A helical minibinder against a Pseudidiomarina Zn-ribbon protein

The surface covered by the binder lay along two helices of a Zn-ribbon protein from Pseudidiomarina. It was largely hydrophobic, made of aliphatic and aromatic side chains with a few polar groups among them. The binder, a 92-residue miniprotein, met it with three helices and a loop. All structures and binding outcomes described here were computed, and none was measured.

Target sequence: MAIIQCPSCNKRVSSRAEVCPYCDFQLAGRSPDELEQAQQRALQRRKEKLLGQSMLALLVAIGGFAYSFLEQPHPESWQAAVSYGAMALGLVWFIVNRVRILMVKRSR

Starting binder sequence: SFFDVVRFFLGLVEKAIDEFMKEIESLSLEEQIERLEMMKFKLEMHANMLIGAIALPPPTEADKEVIRMLKELRDRLSKKLEEKIEEVKAQQ

Modelled complex:
């Protein structure tokens, strides 16, 4: 008895299960090559999602950068704090997402 | 598109610096130079920080284009500020 990851939903399921109890994906009767292909497609979808999120994070960082120049008369205001906060959060989010993409590539 | 949004934000920076250069003209010439040098430092510091952070993970092709756009903006606006500094110094 072994635990495998469903290639469709990536949840842990028993290798003895014929159908994933979470997404109804048919597990039984599939060749090792078919399961491998399904797993590769799931990894690709995960990478695409993380990349899309990282592009949003980059827009937040660039927006914060731009906003910091728009409120020059009030450099110590809460508006300045918001602009620097947005830039920092966007960059952290961007970097975390890119590290997660690298970890997906490395984990097989 | 994603790059159009990036260009919009970078355009806001350029507009803000152009307005800054107009607003300081009411100050003494010595104060104009000081404010311009501080703005040039702020621009270069923030742009370089952003460029470095984007390049730190291996950059995608889209990341490389954003880096190029940031470098172009940094260089163009830094040159504008430096030219203004020289103009003000010539008036002293």
């Amino acid at each position: 008895m072994a635990i495998i990851q469903c290639p469709s939903c990536n949840k842990r399921v028993s290798s003895r299960a014929e159908v994933c109890p979470y997404c109804d994906f048919q597990l039984a009767g599939r060749s090792p090559d078919e399961l491998e292909q399904a797993q590769q497609r799931a990894l690709q979808r995960r990478k695409e999602k993380l990349l899309g999120q990282s592009m949003l994070a980059l827009l937040v960082a660039i927006g914060g950068f731009a906003y910091s120049f728009l409120e020059q008369p009030h450099p110590e205001s809460w508006q300045a704090a918001v602009s620097y906060g947005a830039m920092a959060l966007g960059l952290v989010w961007f970097i975390v997402n890119r590290v997660r993409i690298l970890m997906v590539k490395r984990s097989r | 598109s994603f790059f159009d949004v990036v260009r919009f934000f970078l355009g806001l920076v350029e507009k803000a610096i152009d307005e800054f250069m107009k607003e300081i003209e009411s100050l003494s010439l010595e104060e104009q130079i000081e404010r311009l040098e501080m703005m040039k430092f702020k621009l270069e510091m923030h742009a370089n920080m952003l460029i470095g952070a984007i390049a730190l993970p291996p950059p995608t092709e889209a990341d490389k284009e954003v880096i190029r756009m940031l470098k172009e903006l940094r260089d163009r606006l830094s040159k504008k500020l430096e030219e203004k500094i020289e103009e003000v110094k010539a008036q002293q």

Each round introduced mutations into the binder and compared the variant with the baseline, the best design up to that point.

1. The model suggested that p.Lys42Arg left affinity for the target where it was. In helix 2, arginine did what lysine had done, hydrogen-bonding to the backbone of target Ser68 and resting against target Phe69. Both side chains are long and cationic, which probably made them interchangeable here. The starting design remained the baseline.

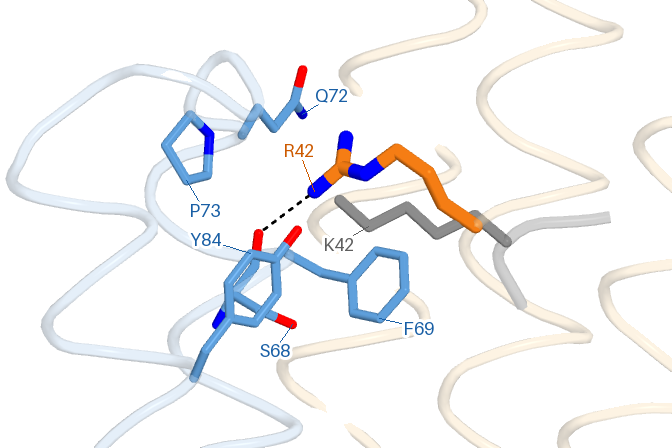
The p.Lys42Arg site near target Ser68, Phe69 and Tyr84, with the old side chain gray, the new one orange and target residues blue. Throughout, dashed lines are the polar contacts of just the one model drawn; the discussion ignores those that don't recur across predictions.

2. For p.Ala16Thr, p.Ala53Lys and p.Val66Ile together, the predicted verdict was a severely impaired binder. No reliable binding arrangement emerged. In the baseline, binder Ala16 had lain against target Phe69 and Leu70, Ala53 against target Leu91, and Val66 against target Leu58. Added bulk or charge at these nonpolar contacts may have been responsible, and the set was discarded.

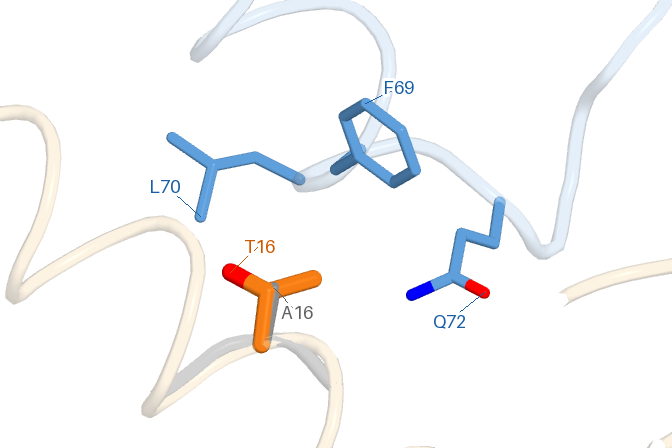
The p.Ala16Thr site, laid onto the earlier design's pose, beside target Phe69, Leu70 and Gln72.

3. With p.Lys42Arg, p.His46Gln and p.Pro57Phe, predicted binding improved. Binder Arg42 added hydrogen bonds to target Ser68 and Tyr84. In helix 2, His46 had touched target Phe65, Tyr84 and Met87, whereas Gln46 lay against target Phe65 and Phe69 and offered its amide to Ser68. In the loop, Pro57 had met target Phe94 and Arg98, while the larger Phe57 spread over target Ile95, Arg98, Val99 and Leu102. Because arginine alone had been neutral, the gain probably required one or both of the other mutations. This variant became the baseline.

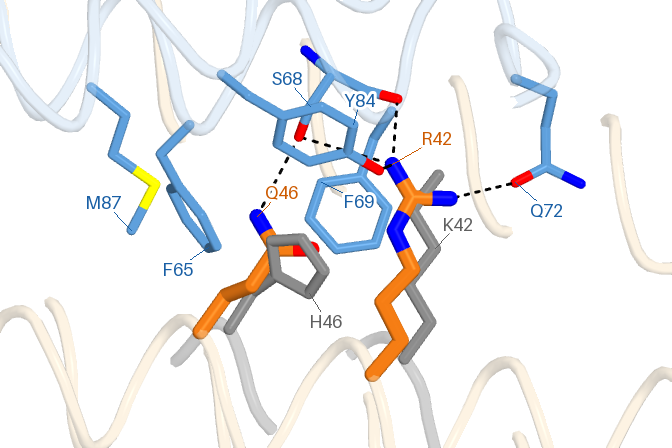
The p.His46Gln and p.Lys42Arg sites among target Phe65, Ser68, Phe69 and Tyr84.

4. According to the prediction, p.Phe9Ala made the binder engage the target no differently. The ring in helix 1 had covered target Ile62, Gly63 and Ala66, and alanine only grazed Ile62 and Ala66. The contacts did not explain why so large a loss was tolerated. The baseline was kept.

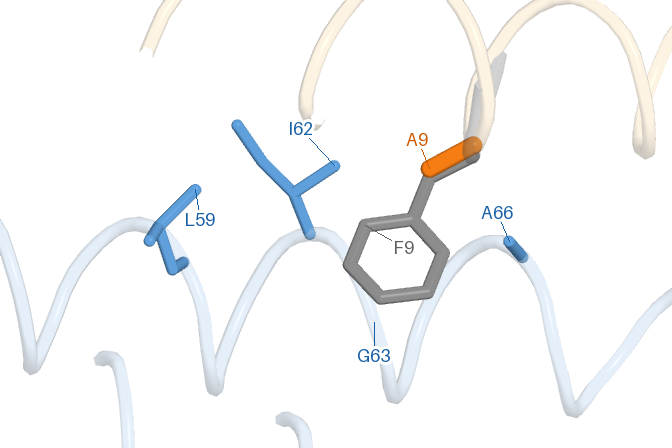
The p.Phe9Ala site facing target Ile62, Gly63 and Ala66.

5. Within the binder, p.Val6Trp, p.Ala16Trp and p.Phe57Trp greatly decreased predicted affinity. The complex could no longer be modelled with confidence. Binder Val6 had touched target Ile62, Ala16 had met target Phe69 and Leu70, and Phe57 had occupied the patch around target Val99. At least one indole was plausibly too large for its site. None was retained.

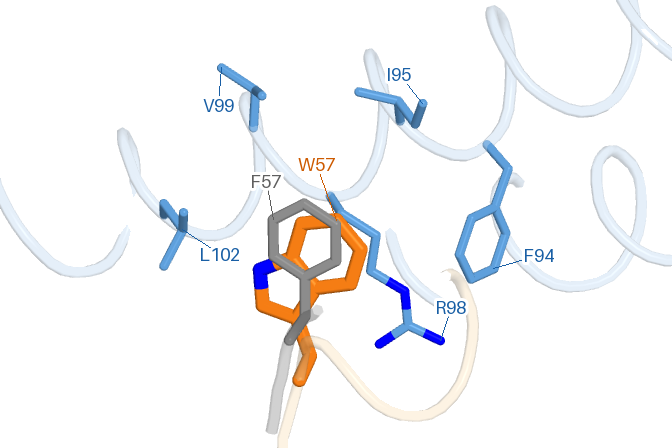
The p.Phe57Trp site with target Phe94, Ile95, Arg98, Val99 and Leu102.

6. In the p.Leu50Ile variant, modelled recognition of the target was improved over the baseline. This helix 2 position kept its contacts with target Phe65, Met87 and Leu91 but exchanged target Ala61 for Ile62. Binder Met49 also reached target Met87, and binder Phe57 reached target Phe94. Since the two isomers differ in branching rather than size, a better fit between the target's helices was the likely cause. The variant became the baseline.

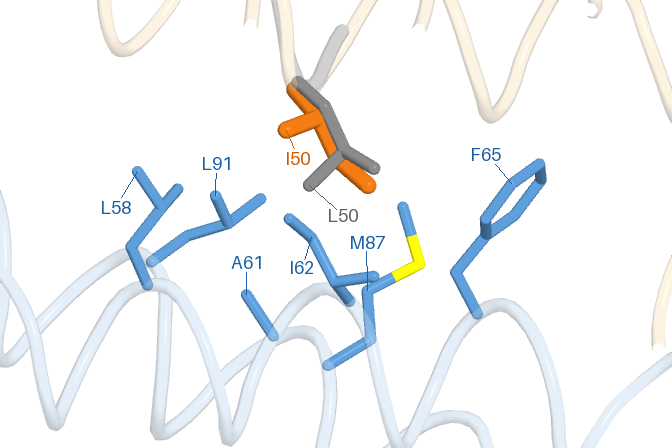
The p.Leu50Ile site among target Ala61, Ile62, Phe65, Met87 and Leu91.

7. The model suggested that p.Ala53Lys, p.Asp63Trp and p.Val66Leu left affinity far lower than before. No trustworthy pose was found. Binder Ala53 had skimmed target Leu91, Phe94 and Ile95, a poor setting for a charge. In helix 3, Asp63 had formed a salt bridge with target Arg98, which tryptophan cannot do, and Val66 had touched target Leu58. As in round 2, lysine at 53 came with a larger residue at 66, so blame could not be apportioned. The baseline stood.

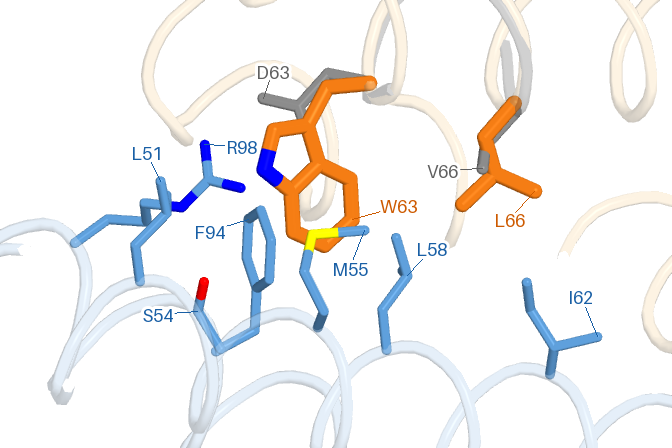
The p.Asp63Trp and p.Val66Leu sites, laid onto the earlier design's pose, near target Leu58, Phe94 and Arg98.

8. For p.Leu10Pro, p.Val13Ile and p.Leu43Gln, the computed verdict was a greatly impaired binder. Binder Gln43 kept leucine's contact with target Phe69 and added Phe65, but much of helix 1 came away. Positions 10 and 13 lost steady contact with the patch around target Phe65, and binder Val5, Val6 and Phe9 lost contacts with target Leu59 or Ile62. Proline, which lacks a backbone amide hydrogen, may have distorted the helix at this point. The set was rejected.

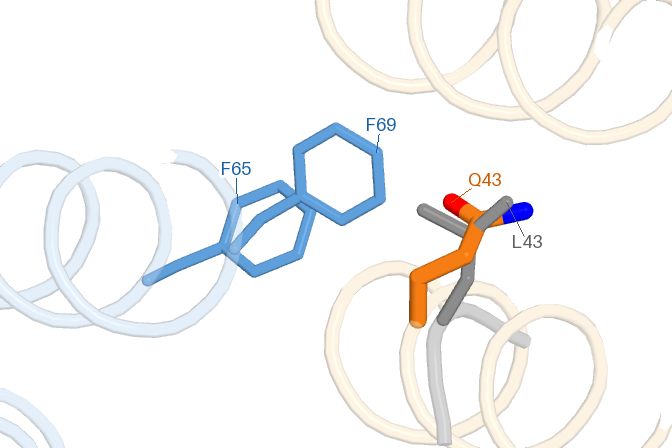
The p.Leu43Gln site beside target Phe65 and Phe69.

9. With p.Phe9Met, p.Ala16Pro and p.Met39Gln, predicted binding held. Binder Met9 still covered target Ile62 and Gly63, though not Ala66. Binder Pro16 added target Leu70 to alanine's contact with Phe69, showing that helix 1 did not exclude proline everywhere. Binder Gln39 stayed against target Phe69 and gained a hydrogen bond to target Gln72. With no net benefit, the baseline was unchanged.

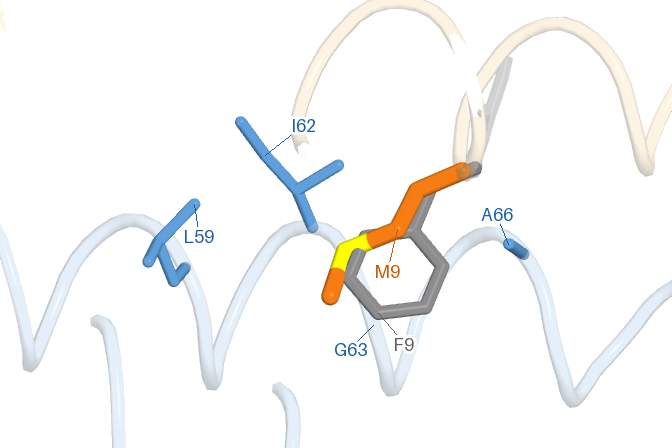
The p.Phe9Met site facing target Ile62, Gly63 and Ala66.

10. By the model's account, p.Val13Ile made the design bind no differently. Like valine, isoleucine lay against target Phe65, Ala66 and Phe69. Binder Ala47 and Leu70 gained contact with target Phe65 while binder Leu10 and Leu73 lost it, apparently an even exchange. The mutation was not adopted in this round, and it seemed unlikely to have caused the round 8 loss by itself.

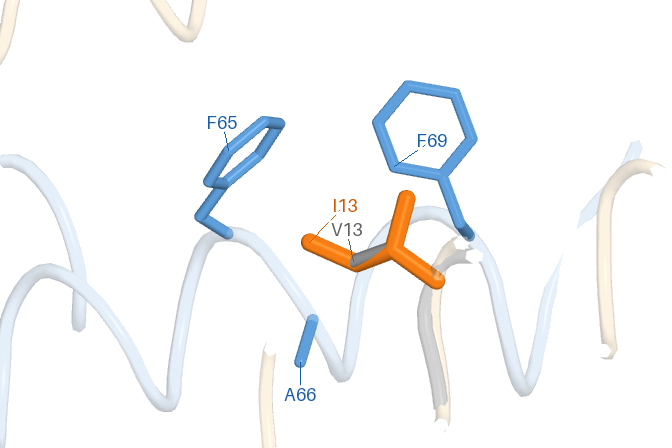
The p.Val13Ile site against target Phe65, Ala66 and Phe69.

11. Together, p.Arg42Phe, p.Gln46His and p.Phe57Leu sharply decreased the binder's predicted affinity. Binder Phe42 still touched target Phe69, but neither it nor His46 hydrogen-bonded to target Ser68. Binder Leu57 reached only target Arg98, leaving the neighbouring hydrophobic patch without its ring. Both the polar and the nonpolar losses probably mattered, although they were not separated. The baseline was retained.

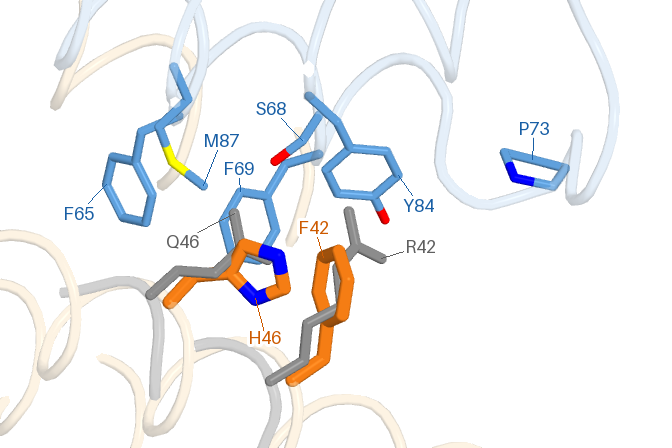
The p.Gln46His and p.Arg42Phe sites near target Phe65, Ser68, Phe69 and Tyr84.

12. In the p.Leu70Ile variant, predicted recognition equalled that of the baseline. Leucine in helix 3 had brushed target Phe65, and isoleucine brushed target Ile62 instead, consistent with a marginal role. Binder Ile50 lost contact with target Ile62 and Leu91 at no evident cost. The mutation was not carried forward.

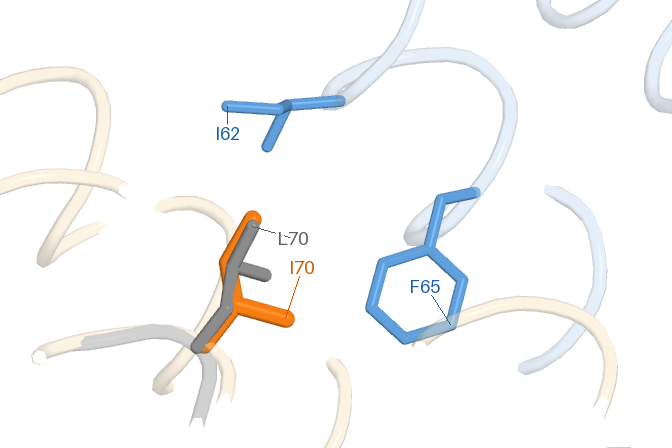
The p.Leu70Ile site near target Ile62 and Phe65.

13. The model suggested that p.Gly11Asp, p.Arg42Lys and p.Ile50Leu left affinity lower than before. Binder position 11 had no lasting target contact in either form, and Lys42 preserved the bond to the backbone of target Ser68. Binder Leu50 shifted from target Ile62 back to Ala61, and the contacts gained by binder Met49 and Phe57 in round 6 disappeared. That reversal was the likeliest cause, and the baseline stood.

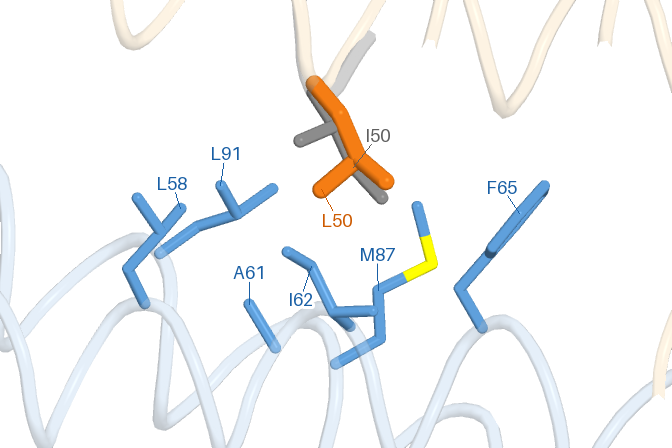
The p.Ile50Leu site among target Ala61, Ile62, Phe65, Met87 and Leu91.

14. For p.Ala47Arg, the predicted verdict was an impaired binder. Both residues at this helix 2 position made only glancing contact with target Phe65. However, binder Ile50 lost target Ile62 and Leu91, and binder Phe57 lost target Phe94. The long, charged side chain may have unsettled the packing, though round 12 had tolerated similar losses at Ile50. Alanine was kept.

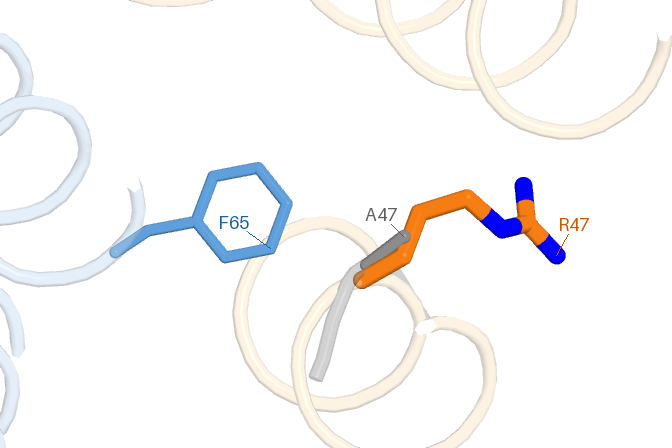
The p.Ala47Arg site beside target Phe65.

15. With p.Glu23Gly, p.Met39Phe and p.Met49Ala, computed binding was maintained. Binder position 23 remained clear of the target. Binder Phe39 added target Gln72 to methionine's contact with Phe69, while Ala49 nearly lost hold of target Met87. These changes were either minor or offsetting, and the baseline did not change.

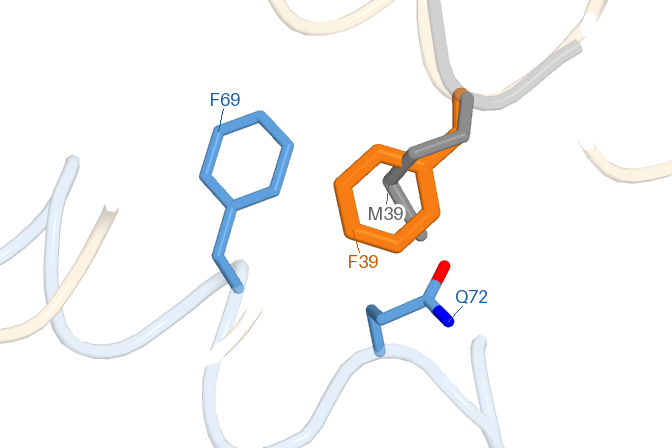
The p.Met39Phe site beside target Phe69 and Gln72.

16. As modelled, p.Val5Pro, p.Val13Ile and p.Phe20His made the design bind better. Binder Pro5, near the start of helix 1, kept valine's contact with target Leu59, and Ile13 kept the same partners as Val13. Binder Phe20 had scarcely reached target Gln72, whereas His20 lay against it and hydrogen-bonded to the backbone of target Phe69. Isoleucine alone had been neutral, so the imidazole's new bond was an attractive explanation, although it was never isolated. All three mutations entered the baseline.

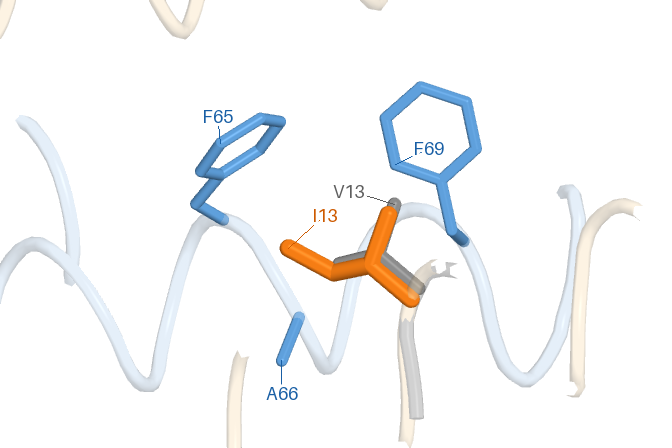
The p.Val13Ile site with target Phe65, Ala66 and Phe69.

17. Within the binder, p.Asp63Thr decreased predicted affinity. The salt bridge to target Arg98 vanished, and threonine only grazed target Met55 and Arg98. A new hydrogen bond from the backbone of binder Pro58 to that arginine apparently did not make up for the lost charge pairing. Aspartate was retained.

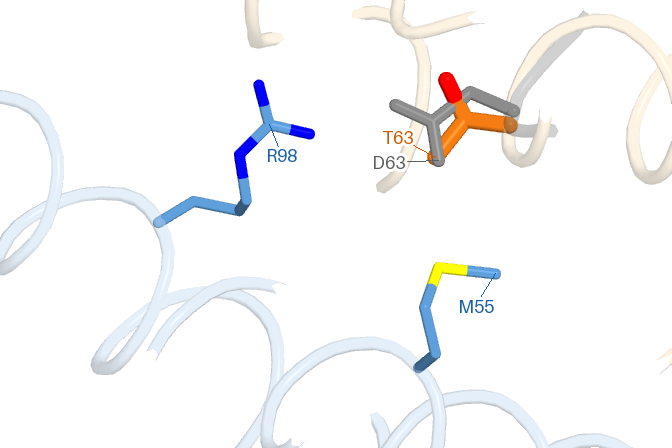
The p.Asp63Thr site near target Met55 and Arg98.

18. In the variant carrying p.Ala47Val, p.Met49Leu and p.Phe57Met, modelled recognition was poorer than in the baseline. Binder Val47 still touched target Phe65, and Leu49 added target Leu91 to the contact with Met87. Binder Met57 kept target Arg98, Val99 and Leu102 but lost Phe94 and Ile95. Reduced coverage by the loop was a plausible cause, though crowding at position 47 could have contributed. The set was discarded.

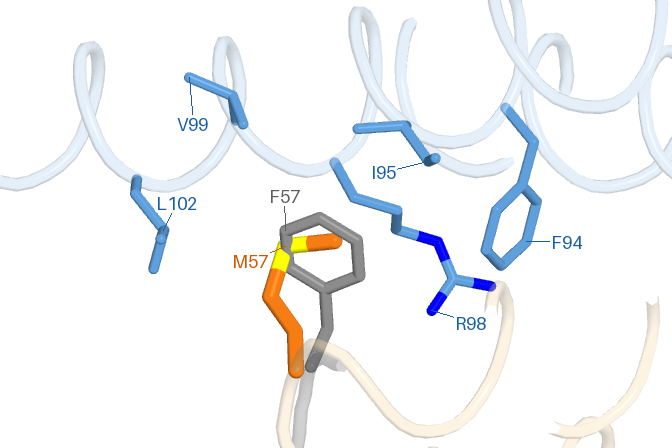
The p.Phe57Met site with target Phe94, Ile95, Arg98, Val99 and Leu102.

The best design overall came from round 16 and carried p.Val5Pro, p.Val13Ile, p.Phe20His, p.Lys42Arg, p.His46Gln, p.Leu50Ile and p.Pro57Phe. It was predicted to bind far better than the starting design, with a confidently modelled interface.

Final binder sequence: SFFDPVRFFLGLIEKAIDEHMKEIESLSLEEQIERLEMMKFRLEMQANMIIGAIALFPPTEADKEVIRMLKELRDRLSKKLEEKIEEVKAQQ

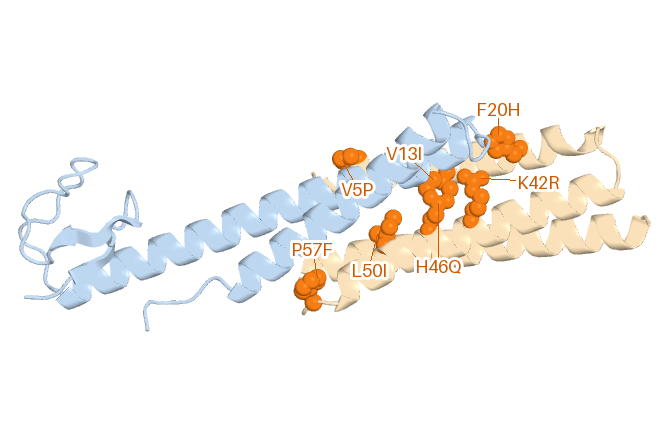
The whole final complex, with the target pale blue, the binder pale orange and side chains that differ from the start as orange spheres.

The predictions favored a hydrophobic face with a few well-placed polar groups. On the nonpolar side, they favored isoleucine at binder position 50, against target Ile62, Phe65 and Met87, and phenylalanine at 57, over the patch from target Phe94 to Leu102. Helix 1 supplied further cover, with valine or isoleucine at 13 and considerable freedom at 9. On the polar side, they favored aspartate at 63 for target Arg98, arginine or lysine at 42 and glutamine at 46 for target Ser68, and histidine at 20 for the backbone of target Phe69. The support for positions 20, 46 and 57 came only from combined mutations.

Taken singly, arginine at 47 and loss of the acid at 63 were disfavored. Less certainly, since each came in a group, the predictions argued against proline at 10, lysine at 53, larger residues at 66, tryptophan at 6 or 16, and replacing the phenyl ring at 57.